Designing a minibinder against a TNase-like domain

A tryptophan on a helix, with a lysine and an arginine close by, is the landmark of this site on a TNase-like domain-containing protein from Alphaproteobacteria. Every structure here is predicted, and every verdict on binding is computed rather than measured.

Target sequence: MTSPAAAPAQSLAAGACRAIDGDTLRCGEERVRLLGIDAAEKKGHCRQGRVCAPGNPEAHRAALQRLVSARITIMPVKRDRYGRMVAIVQSAGGINLSCAMLAEGASYVARWDDRKMIWRSCASTVRRANHL

Starting binder, 67 residues: ETVREVTLNGRPATIKYDVVEEGEGLAALEVDIYQDDILIFSLMYDASLPEDAVLAAVVRRYARRHQ

Modelled complex:
Amino acid sequence: MTSPAAAPAQSLAAGACRAIDGDTLRCGEERVRLLGIDAAEKKGHCRQGRVCAPGNPEAHRAALQRLVSARITIMPVKRDRYGRMVAIVQSAGGINLSCAMLAEGASYVARWDDRKMIWRSCASTVRRANHL
Amino acid sequence: ETVREVTLNGRPATIKYDVVEEGEGLAALEVDIYQDDILIFSLMYDASLPEDAVLAAVVRRYARRHQ
């Protein structure tokens, strides 16, 4: 067995994380990206030839910030090639934050949705976002 | 798996289709759309949906994003 075990789920106290934008948290030195979604970005910050994800960037960031103002659980999925943790993040009460952000207008990205965990868990919310 | 070359708003695009098993005998279709080798959309559809309906939906979504 040469592969490391998946990192364990981690419960963090209220205020342990800050929203950098609508799909990324900073928790201490760790950057945590929400699985399977792409939040709106400020004009000019998606300049890698991508079409900027639509919506209001500050509205998305503020919504995520509100969701992490209580205790959260981070369930790591993988690390990307830049060292960021890609994760499923749940708020108190078990609300999947990717699902919540899709309801706020974040875009669904099927190619980024590892094993389609967001597609399977977000029910009508992700299906509605997929059709926008 | 399946790859189609199309034109979106006068520019070439590549659409890649992958079947995704959902369990219980159900399947979905992941549709990834690239322009200039950059992923611009990645969507899920019912695997039974005809290809022309998928393309029409992609065209409509592209048009909304470029208005």

The binder's fourth strand runs along target residues Val109 to Arg111. Its second and third strands reach toward the target's Lys116 and Arg120, near the landmark Trp119, while its helix meets target Val51, Pro54, Asn130 and Leu132.

1. The mutant p.Met44Thr/p.Arg61Phe is strongly disfavored by the calculation relative to the starting design. Binder Met44, on the fourth strand, originally nestles among target Tyr108, Ala110, Lys116 and Trp119, while Arg61 on the binder helix hydrogen-bonds to the target's Asn130 backbone. Threonine has less reach and phenylalanine cannot make that bond, but the mutant cannot be placed reliably, and either swap could be responsible.

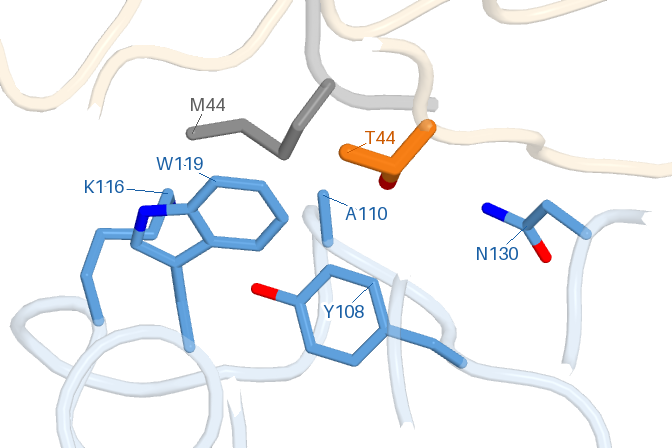
The swap p.Met44Thr, old side chain gray and new orange, with target Tyr108, Ala110, Lys116, Trp119 and Asn130 in blue. These views use one predicted model apiece and draw its polar contacts as dashes; only those that persist from model to model count as bonds in the text.

2. Pairing p.Asp32Gly/p.Arg64Lys is predicted to impair binding severely. In the starting binder, third-strand Asp32 rests against target Arg111, and helix residue Arg64 hydrogen-bonds to the backbone of target Leu132. No dependable complex emerges. Glycine may loosen the strand, or the shorter lysine may miss the bond.

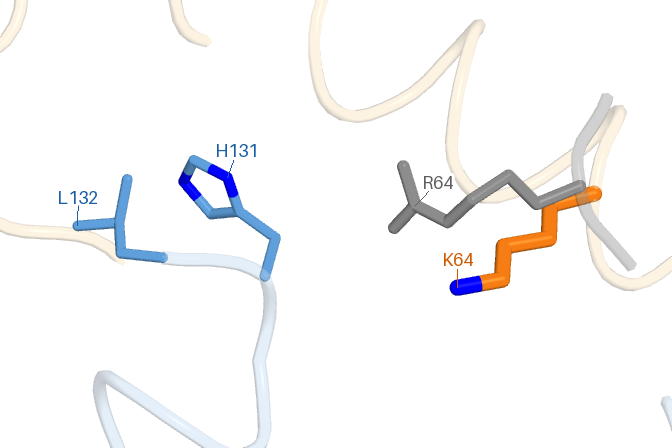
The swap p.Arg64Lys beside target His131 and Leu132.

3. A large reduction in affinity is expected from p.Glu22Ala/p.Glu30Gly. Binder Glu22, on the second strand, bonds to target Arg120 through its backbone, which alanine could also do. Binder Glu30, on the third, touches target Ala110 and forms a salt bridge with target Lys116. Losing that charge pair is a plausible cause, though the swaps are not separated and the mutant's position is uncertain.

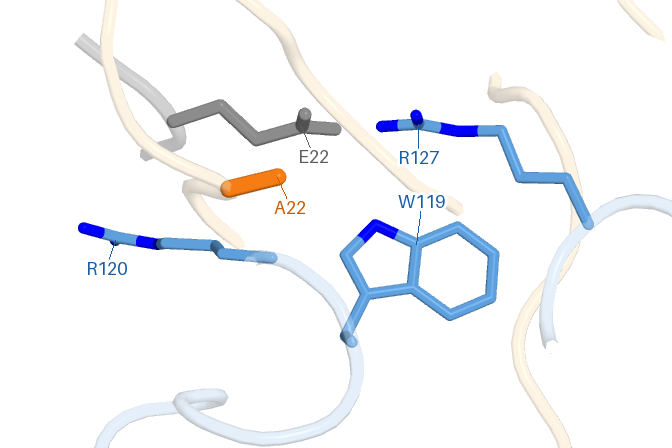
The swap p.Glu22Ala with target Trp119, Arg120 and Arg127.

4. The single swap p.Glu21Gln is predicted to be neutral. This second-strand position loses its backbone hydrogen bond to target Arg120, while binder Ile40 picks up contact with target Val51. The charge here seems to matter little, and the starting design is retained.

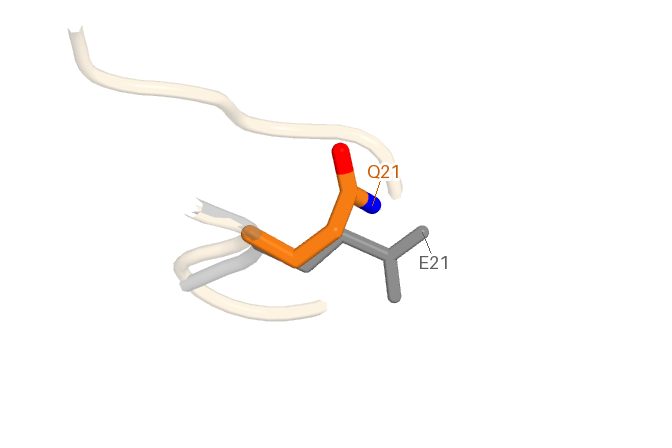
The swap p.Glu21Gln, with no target residue near enough to draw.

5. The calculation heavily disfavors p.Met44Pro/p.Val59Leu, and gives it no trustworthy placement. Proline lacks both methionine's reach toward target Trp119 and the backbone NH that a regular strand needs. Binder Val59, in the helix, has no lasting target contact, although enlarging it could disturb the fold.

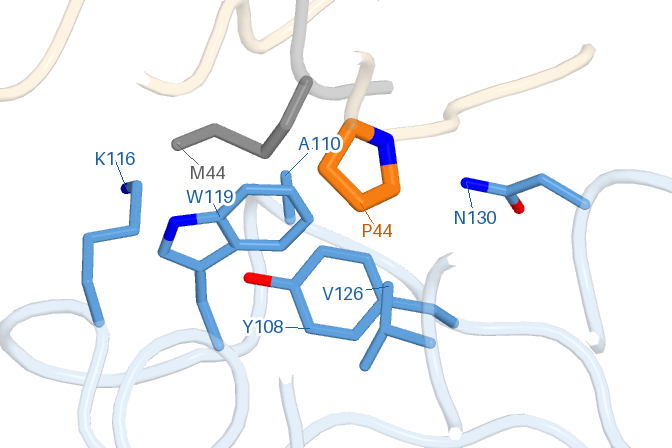
The swap p.Met44Pro amid target Tyr108, Ala110, Lys116, Trp119, Val126 and Asn130.

6. With p.Glu22Gln/p.Ile38Glu, binding is predicted to diminish. Binder Gln22 only grazes target Trp119 and Arg120, without the earlier backbone bond. On the fourth strand, Ile38 lies against target Arg50, whereas glutamate hardly reaches it despite the opposite charge. Binder Arg61 and Arg64 also let go of target Leu132, which binder Tyr45 now touches.

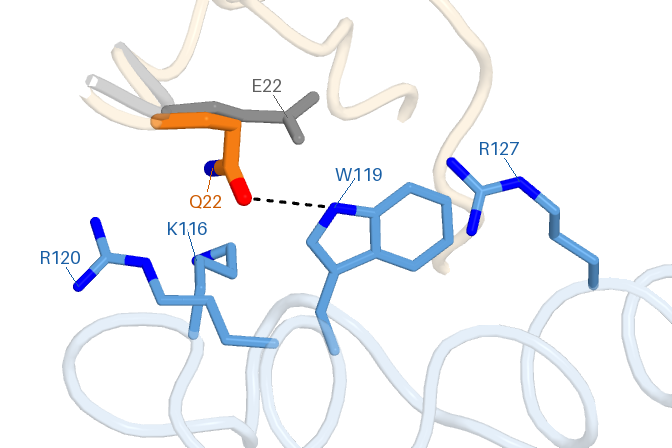
The swap p.Glu22Gln near target Lys116, Trp119, Arg120 and Arg127.

7. The fourth-strand pair p.Ser42Val/p.Met44Gly is predicted to be highly deleterious. Binder Ser42 pairs backbone to backbone with target Ala110, and its hydroxyl bonds to the main chain of target Ala110 and Arg111. Valine has no hydroxyl, and glycine removes the methionine side chain entirely. Either loss might explain why no convincing complex forms.

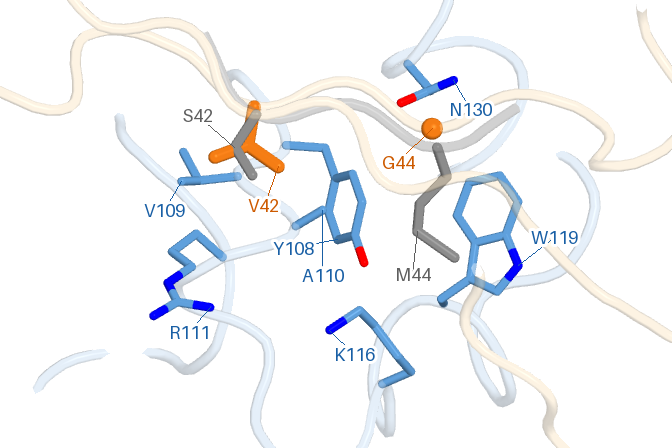
The swaps p.Ser42Val/p.Met44Gly laid onto the earlier pose, with target Tyr108 to Arg111, Lys116, Trp119 and Asn130.

8. Lengthening a third-strand acid, p.Asp32Glu, is expected to reduce affinity. Simple contact with target Arg111 becomes a salt bridge, and binder Tyr34 bonds to the same arginine. Contacts with target Trp119 also appear, but the binder's Val20, Glu21 and Ser42 lose theirs with target Lys116, Arg120 and Val109, respectively. The new bridge may come at the expense of the wider fit.

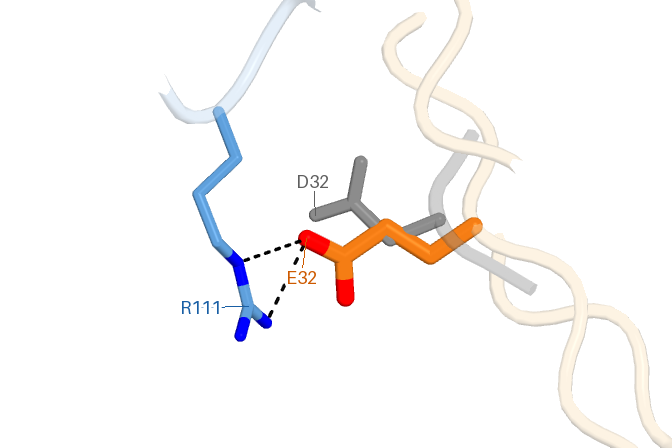
The swap p.Asp32Glu next to target Arg111.

9. The mutant p.Glu22Leu/p.Arg65Leu is predicted to improve binding. Binder Leu22 keeps the backbone bond to target Arg120 and adds packing against target Lys116 and Trp119. On the binder helix, Leu65 covers target Val51 as well as Pro54, which arginine already touches, and binder Arg64 settles against target Leu132. Both leucines plausibly bury nonpolar surface, though their shares are unknown. Both carry forward in the best design so far.

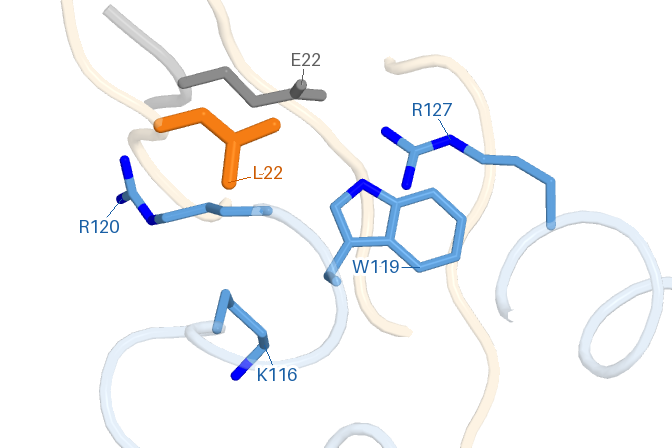
The swap p.Glu22Leu near target Lys116, Trp119, Arg120 and Arg127.

10. On this new background, p.Arg61His is predicted to diminish binding sharply. The binder's arginine hydrogen-bonds to the backbone of target Ala129, Asn130 and Leu132, whereas histidine merely brushes that segment, probably because it is too short. Binder Arg64 also shifts from target Leu132 to His131, and binder Leu22 leaves target Trp119.

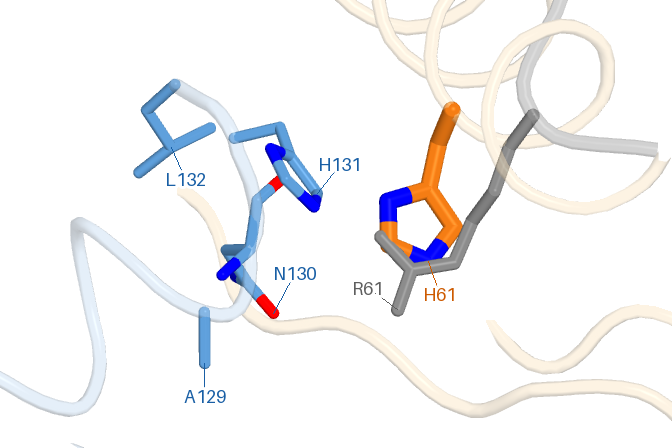
The swap p.Arg61His with target Ala129, Asn130, His131 and Leu132.

11. Shortening a fourth-strand side chain, p.Leu43Val, is favored by the calculation. Leucine leans on target Asn130, while valine only skims it and target Ala110. Binder Leu39 gains contact with target Trp112, but binder Met44 loses target Tyr108 and binder Arg61 loses its bond to target Ala129. These contacts do not clearly explain the gain. Val43 joins the two leucines in the best design so far.

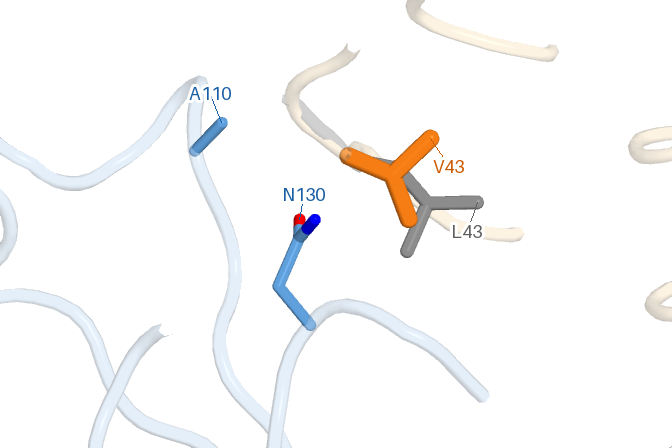
The swap p.Leu43Val beside target Ala110 and Asn130.

12. Affinity is expected to fall steeply with p.Leu22Tyr. The binder's leucine fits against target Lys116 and Trp119, but the tyrosine mutant finds no reliable position. Its rigid, hydroxyl-tipped ring may be too large for that space.

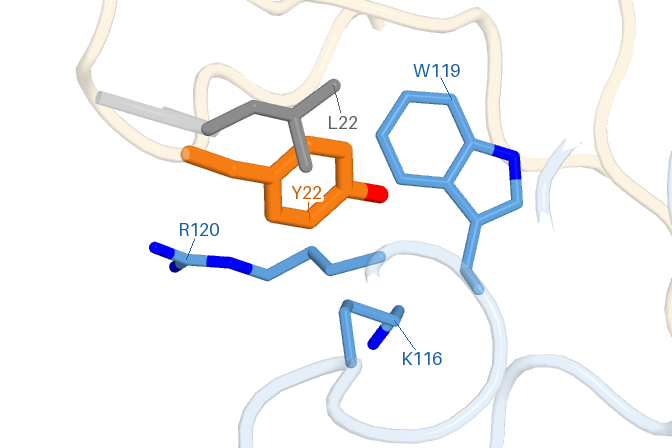
The swap p.Leu22Tyr with target Lys116, Trp119 and Arg120.

13. The combination p.Ser42Leu/p.Leu65Ile is strongly disfavored by the calculation, and its arrangement on the target is unresolved. Leucine at binder position 42 removes the hydroxyl and probably crowds the target backbone. Isoleucine at 65 could also sit differently against target Val51 and Pro54.

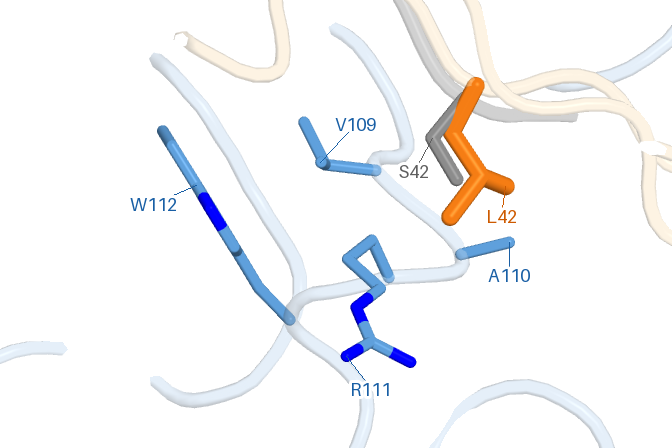
The swap p.Ser42Leu laid onto the earlier pose, with target Val109, Ala110, Arg111 and Trp112.

14. Two fourth-strand swaps, p.Leu39Asp/p.Val43His, are predicted to impair binding greatly. Binder Asp39 trades contact with target Trp112 for salt bridges to target Arg50 and Arg111, and binder His43 hydrogen-bonds to target Asn130. Meanwhile binder Arg61 loses its bond to that asparagine, and binder Ser42 its packing against target Ala110. The added polar pairs may not repay these losses and the cost of shedding water.

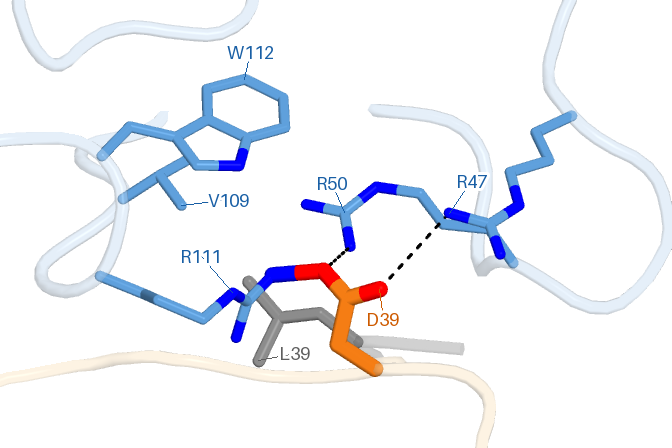
The swap p.Leu39Asp among target Arg47, Arg50, Val109, Arg111 and Trp112.

15. On its own, p.Ser42Ala is predicted to be severely deleterious, leaving no credible complex. Alanine removes only the hydroxyl that bonds to the backbone of target Ala110 and Arg111. Crowding is therefore an unlikely cause, and the loss of those bonds fits the valine and leucine mutants too.

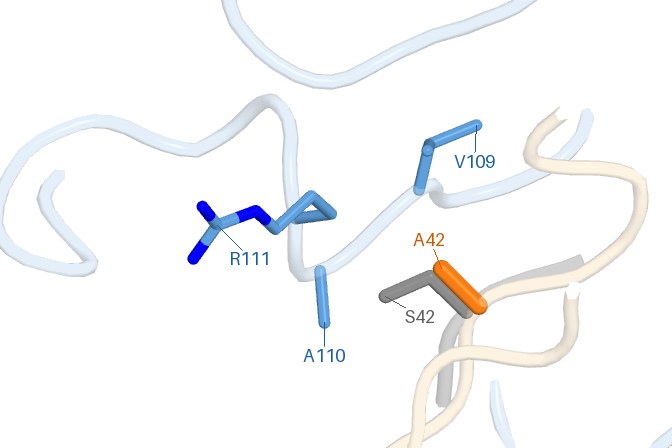
The swap p.Ser42Ala laid onto the earlier pose, with target Val109, Ala110 and Arg111.

16. The mutant p.Glu21Gln/p.Glu30Lys is expected to reduce affinity drastically, and cannot be positioned with any certainty. Since Gln21 alone is predicted to be neutral in the starting binder, suspicion falls on Lys30, which replaces the salt bridge to target Lys116 with a likely repulsion.

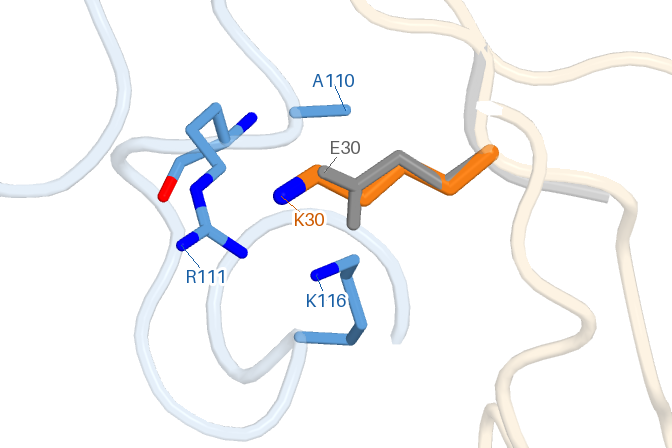
The swap p.Glu30Lys laid onto the earlier pose, with target Ala110, Arg111 and Lys116.

17. For p.Met44Phe/p.Arg61Ile, the prediction is greatly diminished binding. The binder moves: its Phe44 lies against target Met75, Ile88 and Met117, and its Ile61 against target Gly94. A bulky ring and a lost hydrogen-bond donor may each undermine the original arrangement at target Trp119 and Asn130.

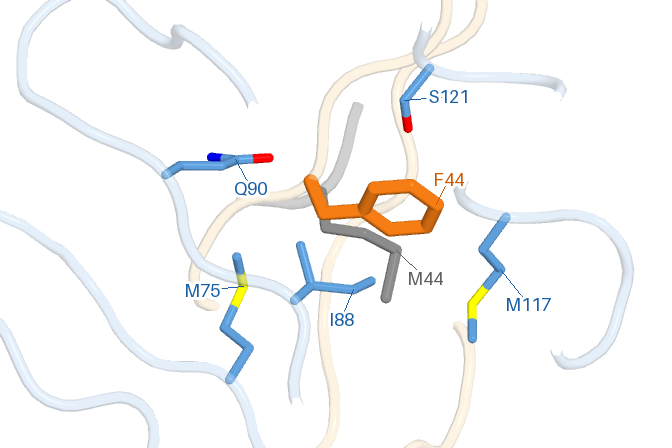
The swap p.Met44Phe, with the old binder laid onto the new pose, near target Met75, Ile88, Gln90, Met117 and Ser121.

18. The charge reversal p.Arg61Glu is predicted to impair binding. The bond from the binder helix to the target's Asn130 backbone disappears, leaving faint contact with target His131 and Leu132. Glutamate cannot donate to a carbonyl, which may explain the loss, though not why histidine is penalized more heavily on the earlier background.

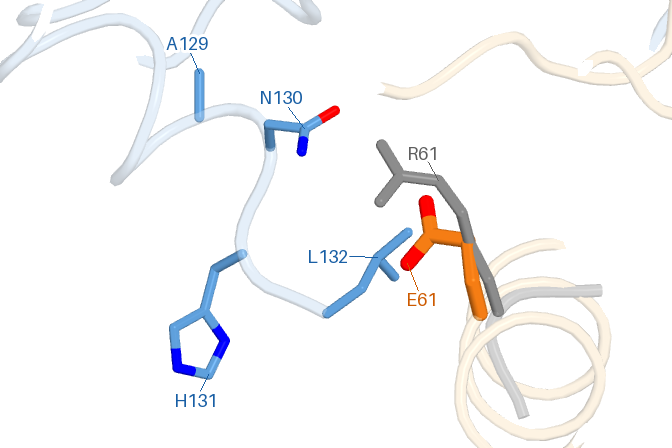
The swap p.Arg61Glu with target Ala129, Asn130, His131 and Leu132.

19. The calculation strongly disfavors p.Leu22Lys/p.Leu65Lys, and no well-defined complex results. Binder position 22 would bring a positive charge near target Lys116 and Arg120, and position 65 would put one on nonpolar target Val51 and Pro54. Either could be costly.

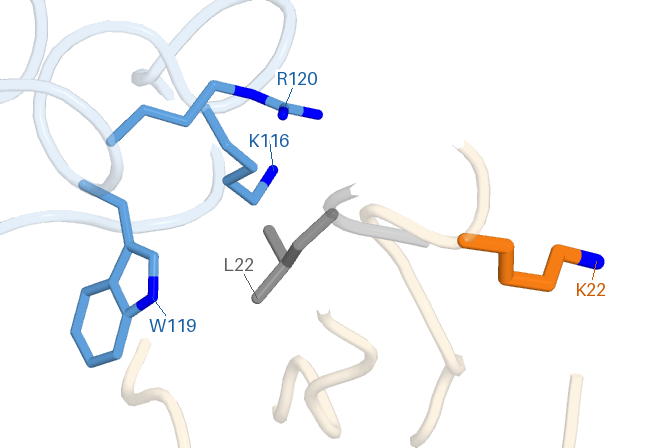
The swap p.Leu22Lys laid onto the earlier pose, with target Lys116, Trp119 and Arg120.

The best design overall is mutant 11, carrying p.Glu22Leu/p.Leu43Val/p.Arg65Leu. It is predicted to bind better than the start, with a confidently modelled interface.

Final sequence: ETVREVTLNGRPATIKYDVVELGEGLAALEVDIYQDDILIFSVMYDASLPEDAVLAAVVRRYARLHQ

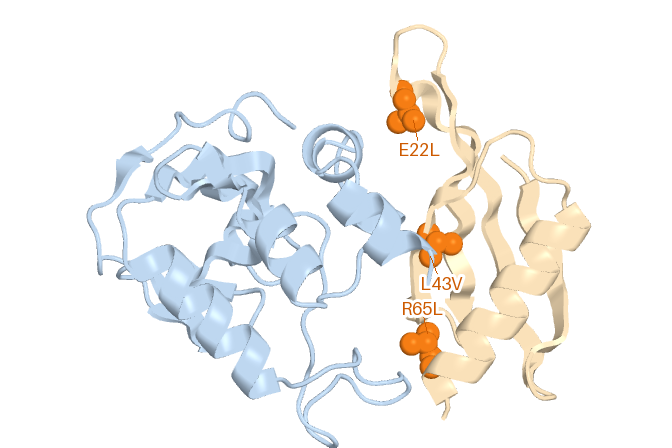
The final complex, target pale blue and binder pale orange, with side chains that differ from the start as orange spheres.

The predictions favor a binder strand paired with target Ala110, with a serine at binder position 42 to hydrogen-bond to the target backbone. Around it they favor aliphatic side chains: binder Leu22 and Met44 against target Lys116 and Trp119, Leu39 against target Trp112, and Leu65 over target Val51 and Pro54. The evidence for positions 39, 44 and 65 comes only from paired swaps. At binder position 43, valine is preferred to leucine.

Among charged binder residues, the predictions favor Arg61 reaching the target's Asn130 backbone, aspartate over glutamate at 32, and probably an acid at 30 facing target Lys116. They argue against removing the hydroxyl at 42, placing tyrosine at 22, or bringing lysines toward the target's basic and nonpolar patches. Extra salt bridges bring no predicted benefit in the mutants where they come with the loss of established contacts.